# Nanobody Design Against a DUF4340 Domain: A Worked Series

The target was a DUF4340 domain-containing protein from Anaerolineae, possibly one domain of a longer protein. The binder was a 113-residue nanobody. All structures and outcomes here were computed, not measured: each change in binding reflects how a structure prediction model scored that variant's interface.

Target sequence: MNELIEVTYTSDAGSILPELQWHEEIIVNEDAVTFLRNGKTPDTKVNAGTWNVQTDEKTLQALFSALKNVDCANIKRIEPTDPPDGGGTETYILRFADETTCSLYFDPGTSYENGDFVVKPVQNFMQALAFPPEALNRYID

Starting nanobody: DVQLQASGGGSVQAGGSLRLSCVASQNILFMNSLGWYRQVPGSQRERVALIKDVDIEYAGSVEGRFTISRDNAKNSIYLQMNNLKPEDSAVYYCRASGRDDYWGQGTQVTVSS

Folding the sequences together gives this model.
């Protein structure tokens, strides 16, 4: 049985000063939602941390239900012909019980044919999250 | 799906101030681009102020007078407008953009001479 067991979203800041560059992850399994943010330099201004995000069962079930039957073979990367210079990147990763993954990587200008079958459920899920107050600002004063 | 509700418009004498608010129905933490735009009938919609990551940009005509801000705890975007001029009269629209693009329905600002 090839069951979906984990959903991961990542995002990296684009062309900004190194001490302001951030990396964020949301890691979701059937039991928990973890949000982390890291800076990329020792002198970072980024409000780094790892937080457990409280999420109701209905919201978790909706995400996994939307994604469990995604046909990853029909999701096709479309390379831009004239990609923008710089900009951030995003990754969407579905991990299954047999260790296989379905991964969408968005550098600037990239799209995926049928990618919305993954992107939309994950974005809807993230928009519904209630983050702890300590996580709400990307930067320390 | 995120909905944006703009408010705070009204009528004011030249030299006055107004504060526009825009409340999102869901969190805006992952919205990479937050902005205010304005439109006078018969003209193209003009960008007034933009937050893009850490960078803040203003239209030249409002720089030094307007201040954009965000409050992620309240899912809100603000525009503080000081020293208002009659040419600032317009419908003001907020925008929040991540992978999708969301617009408020607008709030009217009218500045009298």
């Amino acid at each position: 049985m090839n069951e979906l067991i984990e959903v991961t979203y990542t995002s990296d800041a684009g062309s900004i000063l190194p001490e302001l560059q951030w990396h964020e992850e949301i890691i979701v399994n059937e039991d928990a939602v973890t949000f982390l943010r890291n800076g990329k330099t020792p002198d970072t201004k980024v409000n780094a941390g790892t937080w457990n995000v409280q999420t109701d069962e209905k919201t978790l079930q909706a995400l996994f239900s939307a994604l469990k039957n995604v046909d990853c073979a029909n999701i096709k990367r479309i390379e831009p012909t004239d990609p923008p210079d710089g900009g951030g990147t995003e990754t969407y990763i579905l991990r299954f019980a047999d260790e296989t993954t379905c991964s969408l990587y968005f550098d600037p200008g990239t799209s995926y044919e049928n990618g919305d079958f993954v992107v939309k459920p994950v974005q809807n899920f993230m928009q519904a999250l209630a983050f702890p107050p300590e996580a709400l600002n990307r930067y320390i004063d | 799906d995120v909905q944006l509700q703009a408010s705070g418009g009204g009528s004011v004498q030249a030299g006055g101030s107004l504060r526009l608010s825009c409340v999102a129905s869901q969190n805006i933490l992952f919205m990479n681009s937050l902005g205010w735009y304005r439109q006078v009938p018969g003209s193209q919609r003009e960008r007034v102020a933009l937050i893009k990551d850490v960078d803040i940009e203003y239209a030249g005509s409002v720089e030094g007078r307007f201040t954009i801000s965000r409050d992620n705890a309240k899912n809100s975007i603000y525009l503080q407008m000081n020293n208002l001029k009659p040419e600032d009269s317009a419908v003001y629209y907020c925008r929040a953009s991540g992978r999708d693009d969301y617009w408020g329905q607008g709030t009217q600002v009218t500045v009298s001479s």

In the starting model, the first binding loop (CDR1) did much of the work. The side chain of Asn27 hydrogen-bonded to the target's backbone at Met126, Gln127 and Leu129, and its own backbone bonded to that of Gln127. Leu29 and Phe30 sat in a greasy patch: Leu29 against target Phe35 and Phe131, Phe30 against those two plus Ile26 and Met126. In CDR3, Arg99 formed a salt bridge with target Glu90 and lay against Phe106, Val119 and Gln123. Val54 in CDR2 touched Leu20 and Tyr139. From the framework, Val2 rested on Gln127, and Asn72 hydrogen-bonded to the backbone of Leu136.

## Trial 1: Asn27Asp and Leu29Phe

Trial 1 paired two CDR1 mutations, Asn27Asp and Leu29Phe. Computed binding went down sharply, and the starting design stayed the current lead. The model no longer settled on a trustworthy placement, so the new side chains' contacts could not be read. What stood to be lost was Asn27's hydrogen bonding and Leu29's fit against Phe35 and Phe131. Phenylalanine is bulkier than leucine and may have fitted poorly, but the pair cannot be separated.

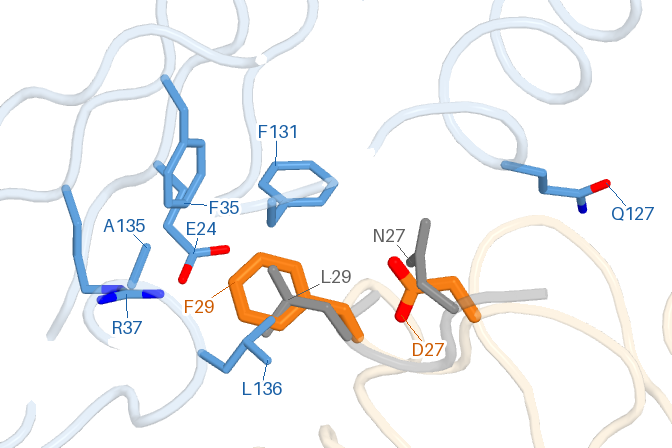
Asn27Asp and Leu29Phe, with the old side chains in gray, the new ones in orange and target residues including Phe35, Gln127, Phe131 and Leu136 in blue. These views use one predicted model apiece and draw its polar contacts as dashes; the discussion ignores those that don't recur across predictions.

## Trial 2: Leu29Phe and Arg99Thr

Leu29Phe appeared again, now with Arg99Thr in CDR3. Computed binding fell a long way, and the lead was unchanged. Again there was no reliable placement to interpret. Threonine carries no charge, so it could not have replaced Arg99's salt bridge with Glu90, a plausible part of the loss.

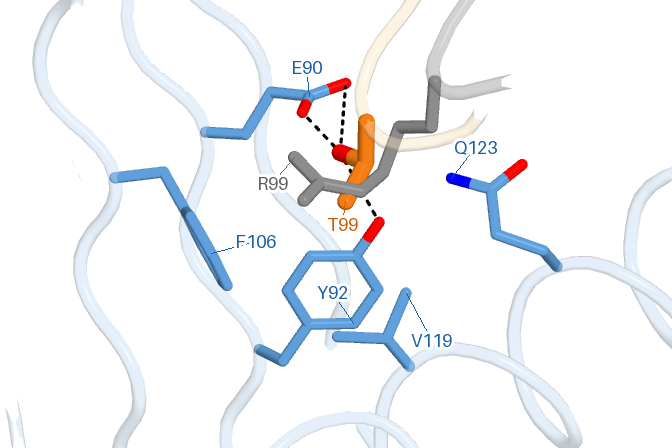
Arg99Thr, shown with target residues Glu90, Tyr92, Phe106, Val119 and Gln123.

## Trial 3: Arg99Thr and Asp100Pro

Here Arg99Thr was joined by its neighbor Asp100Pro. Computed binding went down, though less drastically, and the starting design remained the lead. Thr99 made only light contact with target residues such as Val119, Lys120 and Gln123, and the salt bridge to Glu90 was gone. Position 100 had no steady contact before or after. Met31 did gain a contact with Gln127, but the lost charge pair probably outweighed it.

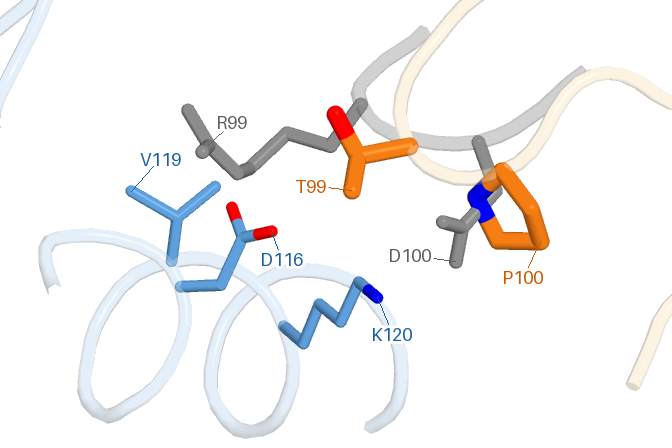
Arg99Thr and Asp100Pro, with the old binder laid onto the new pose, near target residues Asp116, Val119 and Lys120.

## Trial 4: Gly98Arg and Arg99Trp

Both mutations, Gly98Arg and Arg99Trp, fell in CDR3. Computed binding went up, and this variant became the current lead. Gly98 had touched nothing steadily; Arg98 hydrogen-bonded to target Tyr9 and Ser11 and took over the salt bridge with Glu90, despite lying near the like-charged Arg138. Trp99 spread over Tyr9, Glu90, Gln123, Met126 and Gln127 and hydrogen-bonded to Glu90. The likely gain was a broad aromatic surface added without giving up the charge pair.

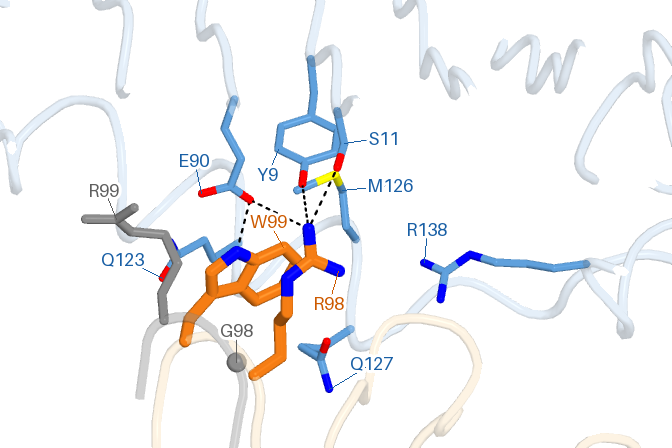
Gly98Arg and Arg99Trp, with target residues Tyr9, Ser11, Glu90, Gln123, Met126, Gln127 and Arg138.

## Trial 5: Asn27Asp and Leu29Val

Built on the new lead, this trial combined Asn27Asp with Leu29Val. Computed binding went down, and the lead from trial 4 stood. The binder shifted on the target. Asp27 lost every hydrogen bond Asn27 had made and sat against Leu136, while the smaller Val29 gave up Phe35 and Phe131. New contacts, including a hydrogen bond from Asn32 to Arg138, apparently did not compensate.

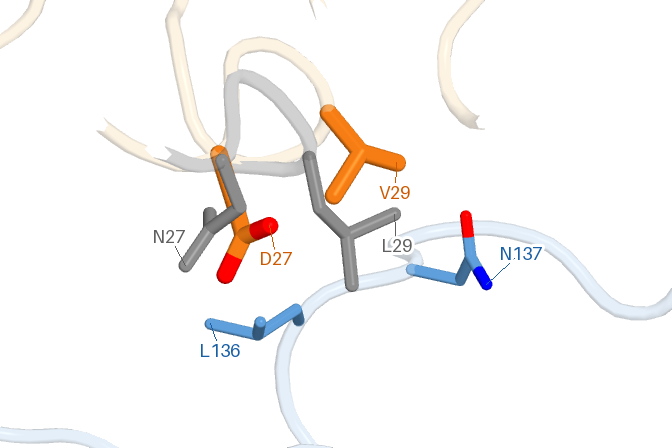
Asn27Asp and Leu29Val, with the old binder laid onto the new pose, near target residues Leu136 and Asn137.

## Trial 6: Gln26Leu and Val54Pro

Gln26Leu in CDR1 came with Val54Pro in CDR2. Computed binding went down, and the lead did not change. Leu26 kept only a faint touch on Gln127, where Gln26 had rested firmly; a greasy side chain may suit that polar neighbor less well. Pro54 held Leu20 and Tyr139 and even added Ile16, while Asp53 gained a salt bridge with Arg138, so contacts in CDR2 do not account for the drop.

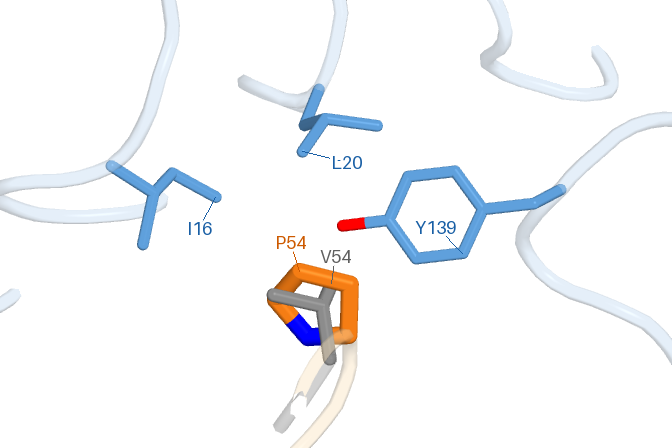
Val54Pro, with target residues Ile16, Leu20 and Tyr139.

## Trial 7: Asn27Gly and Leu29Pro

CDR1 changed at two places, Asn27Gly and Leu29Pro. Computed binding dropped heavily, leaving the lead in place. The binder shifted again. Gly27 had no steady contact, and Pro29 kept Leu136 but lost Phe35 and Phe131. Phe30 also moved off Ile26 and Met126. Glycine has no side chain to replace Asn27's hydrogen bonds, which probably contributed.

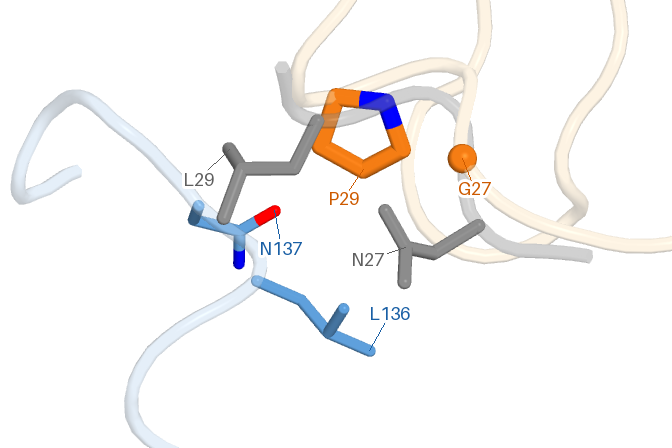
Asn27Gly and Leu29Pro, with the old binder laid onto the new pose, near target residues Leu136 and Asn137.

## Trial 8: Asn27Thr and Phe30Leu

This trial joined Asn27Thr to Phe30Leu. Computed binding went up, and the variant became the current lead. Thr27 lost the side-chain hydrogen bonds but kept its backbone bond to Gln127 and its contact with Phe131. Leu30 left Ile26 yet stayed on Met126 and Phe131. The contact list shrank, so it does not explain the gain.

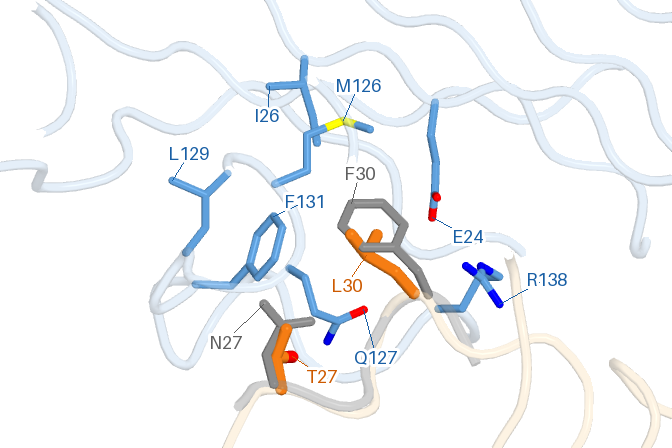
Asn27Thr and Phe30Leu, with target residues including Ile26, Met126, Gln127, Leu129 and Phe131.

## Trial 9: Leu29Ile, Leu30Phe and Asp100Asn

Three mutations came together: Leu29Ile, Leu30Phe and Asp100Asn. Computed binding went down, and the trial 8 design stayed in front. Ile29 kept all of Leu29's contacts, and Phe30 regained Ile26. In this lead, Asp100 formed a salt bridge with target Lys120; uncharged Asn100 could not, and only grazed it. That is the clearest candidate for the loss.

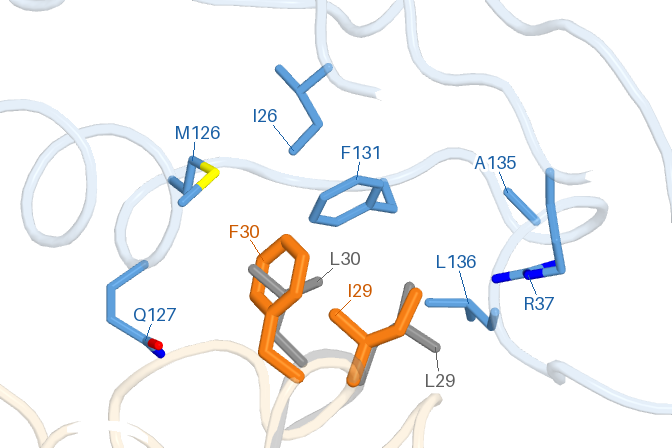
Leu29Ile and Leu30Phe, with target residues including Ile26, Met126, Phe131 and Leu136.

## Trial 10: Met31Gly and Arg98Leu

Met31Gly in CDR1 was tried with Arg98Leu in CDR3. Computed binding fell steeply, and the lead held. No dependable placement emerged. Met31 had only a slight contact with Gln127, whereas Arg98 had bonded to Tyr9, Ser11 and Glu90. Leucine can form neither a salt bridge nor a side-chain hydrogen bond, a possible reason for the loss.

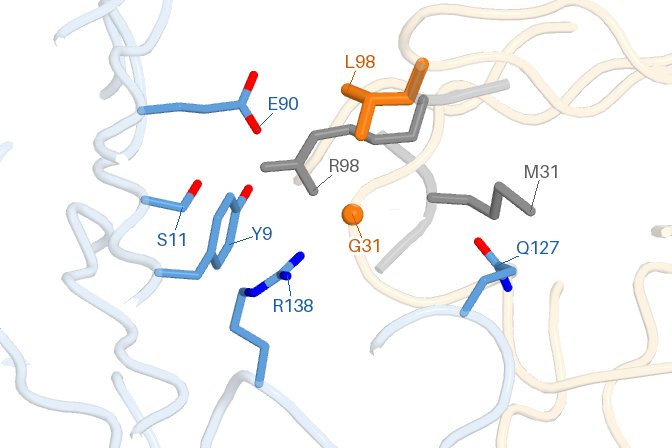
Met31Gly and Arg98Leu, with the variant laid onto the earlier design's pose, near target residues Tyr9, Ser11, Glu90, Gln127 and Arg138.

## Trial 11: Leu29Val, Leu30Ile and Arg98Lys

The set was Leu29Val, Leu30Ile and Arg98Lys. Computed binding went down by a large margin, with no change of lead. The contacts looked only modestly poorer: Val29 lost Phe35, Ile30 matched Leu30, and Lys98 kept Tyr9 and the salt bridge with Glu90 but lost Ser11. Those differences do not explain so large a fall.

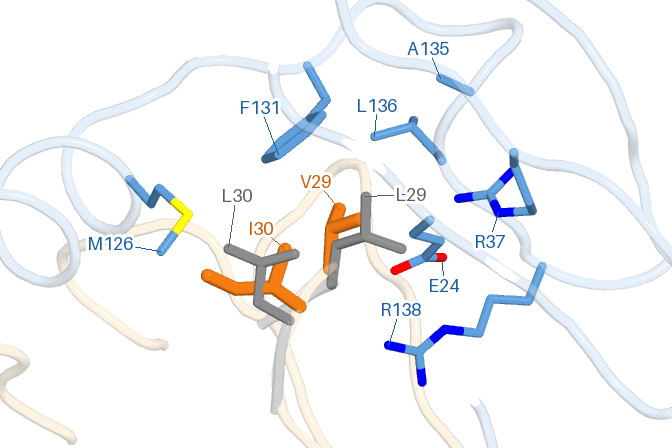
Leu29Val and Leu30Ile, with target residues including Met126, Phe131, Leu136 and Arg138.

## Trial 12: Leu30Trp and Asp53Ser

Leu30Trp was paired with Asp53Ser in CDR2. Computed binding went far down, and the lead stayed put. Yet Trp30 reached Ile26, Phe35, Met126, Gln127 and Phe131, and its side chain hydrogen-bonded to the backbone of Met126. Ser53 lost Asp53's light contacts with Trp22 and Arg138, and Leu29 came away from Phe35. The contacts leave the result largely unexplained.

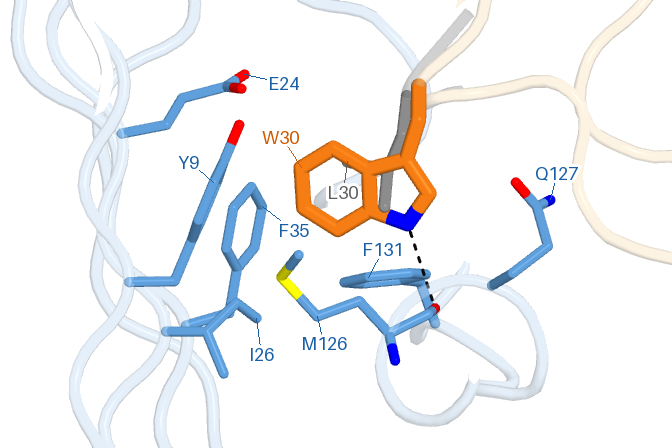
Leu30Trp, with target residues including Ile26, Phe35, Met126, Gln127 and Phe131.

## Trial 13: Val54Ile and Trp99Asn

Val54Ile accompanied Trp99Asn. Computed binding dropped a great deal, and the lead survived. Asn99 retained only Gln123, losing Tyr9, Met126 and the hydrogen bond to Glu90. Ile54 kept Tyr139 but not Leu20. Asparagine is small and polar, so it probably could not replace tryptophan's broad surface, even though Asp53 gained a salt bridge with Arg138.

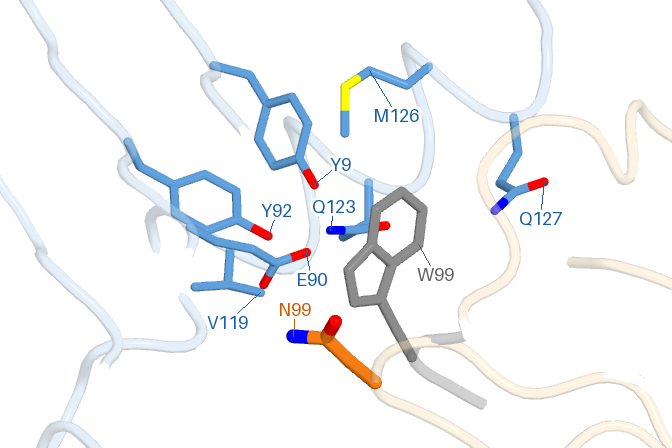
Trp99Asn, with target residues including Tyr9, Glu90, Gln123 and Met126.

## Trial 14: Leu30Phe and Arg98Gly

Leu30Phe was combined with Arg98Gly. Computed binding stayed about level, so the trial 8 design was kept as lead. Gly98 gave up the hydrogen bonds to Tyr9 and Ser11 and the salt bridge with Glu90, but also removed a positive charge near Arg138. Phe30 added Ile26. These changes may have offset one another.

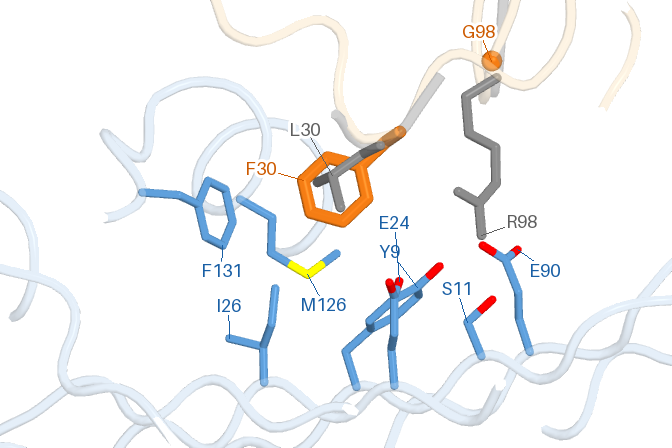
Leu30Phe and Arg98Gly, with target residues including Tyr9, Ser11, Ile26, Glu90 and Met126.

## Trial 15: Thr27Asn, Leu30Phe and Trp99Arg

Thr27Asn, Leu30Phe and Trp99Arg restored the starting residues at three positions. Computed binding went down greatly, and the lead was retained. Asn27 recovered its hydrogen bonds and Phe30 its wide greasy contacts. Arg99, however, touched only Phe106 and Gln123, without a salt bridge to Glu90. Losing the aromatic surface at 99 probably cost more than CDR1 regained.

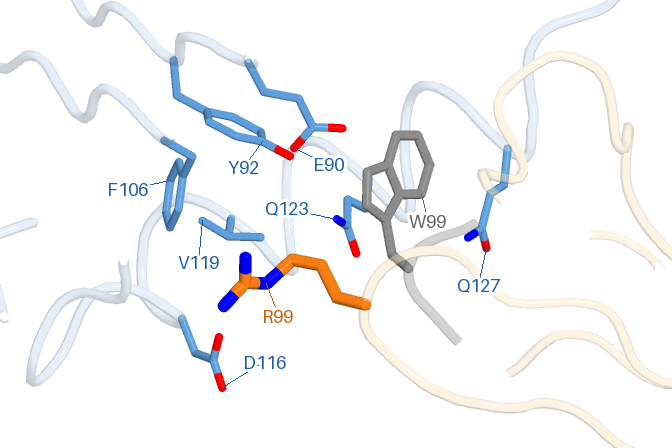
Trp99Arg, with target residues including Glu90, Phe106, Val119 and Gln123.

## Trial 16: Thr27Asn and Trp99Phe

Thr27Asn returned, this time with Trp99Phe. Computed binding again fell far, and the lead did not move. Asn27 regained its side-chain hydrogen bonds. Phe99 turned to Asp116, Val119, Lys120 and Gln123, losing Tyr9, Met126 and the hydrogen bond to Glu90. Phenylalanine is aromatic, but its side chain cannot hydrogen-bond as tryptophan's can, which may be part of the reason.

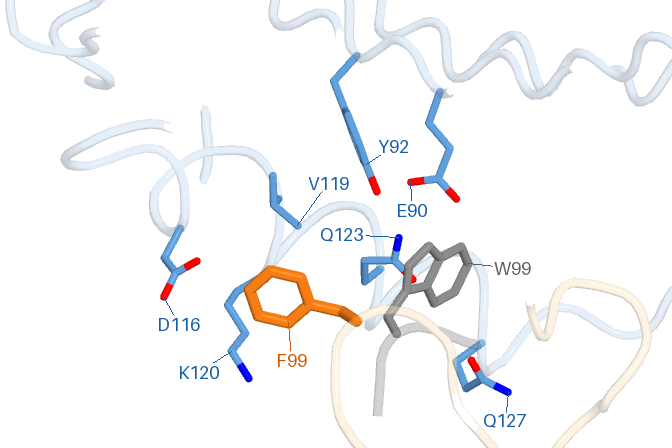
Trp99Phe, with target residues including Glu90, Asp116, Val119, Lys120 and Gln123.

## Trial 17: Leu29Ile, Leu30Trp and Glu57Thr

Leu29Ile and Leu30Trp in CDR1 were joined by Glu57Thr in CDR2. Computed binding went up, and this variant took over as the current lead. Trp30 covered Ile26, Phe35, Met126, Gln127 and Phe131, and hydrogen-bonded to the backbone of Met126. Ile29 kept Phe131 and Leu136; position 57 touched nothing steadily before or after. Trp30's larger greasy surface is a likely contributor, though trial 12 shows it did not guarantee a gain.

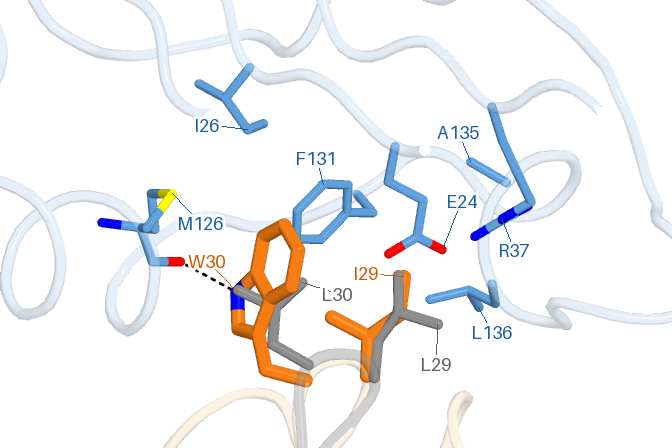
Leu29Ile and Leu30Trp, with target residues including Ile26, Met126, Phe131 and Leu136.

## The final design

The trial 17 variant finished as the best of the series, with computed binding far above the start. It carried Asn27Thr, Leu29Ile, Phe30Trp, Glu57Thr, Gly98Arg and Arg99Trp.

Final nanobody: DVQLQASGGGSVQAGGSLRLSCVASQTIIWMNSLGWYRQVPGSQRERVALIKDVDITYAGSVEGRFTISRDNAKNSIYLQMNNLKPEDSAVYYCRASRWDDYWGQGTQVTVSS

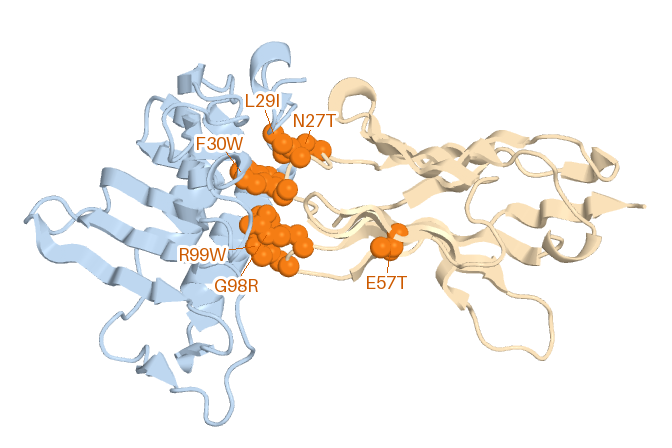
The whole final complex, with the target in pale blue, the binder in pale orange and the side chains that differ from the start as orange spheres.

## What this target wants from a binder

The predictions favor tryptophan at position 99, set against target Tyr9, Gln123 and Met126 and hydrogen-bonded to Glu90. Asparagine, arginine and phenylalanine there all came with large drops, though always alongside other mutations.

Position 30 favors a greasy side chain over Met126 and Phe131. Leucine and tryptophan each appeared in an improved design, but tryptophan also appeared in a poor one, so its partners matter. Position 29 favors a compact greasy residue, leucine or isoleucine. Phenylalanine, valine and proline are best avoided there, as every set containing them lost ground.

At position 27, threonine served well while keeping its backbone bond to Gln127. Aspartate and glycine lost that bond wherever a pose could be read, and fared worse. At position 100, the predictions favor aspartate, which can pair with Lys120.

Arg98 offers a salt bridge to Glu90, but its value is unsettled: glycine with Leu30Phe held level, while leucine and lysine came with large losses in other combinations. Gln26, Met31, Asp53 and Val54 are safest left alone, since no set that changed them improved. Val2 and Asn72 kept their contacts throughout the design's progress, but were never tested. Whether any of these nanobodies truly binds remains unknown.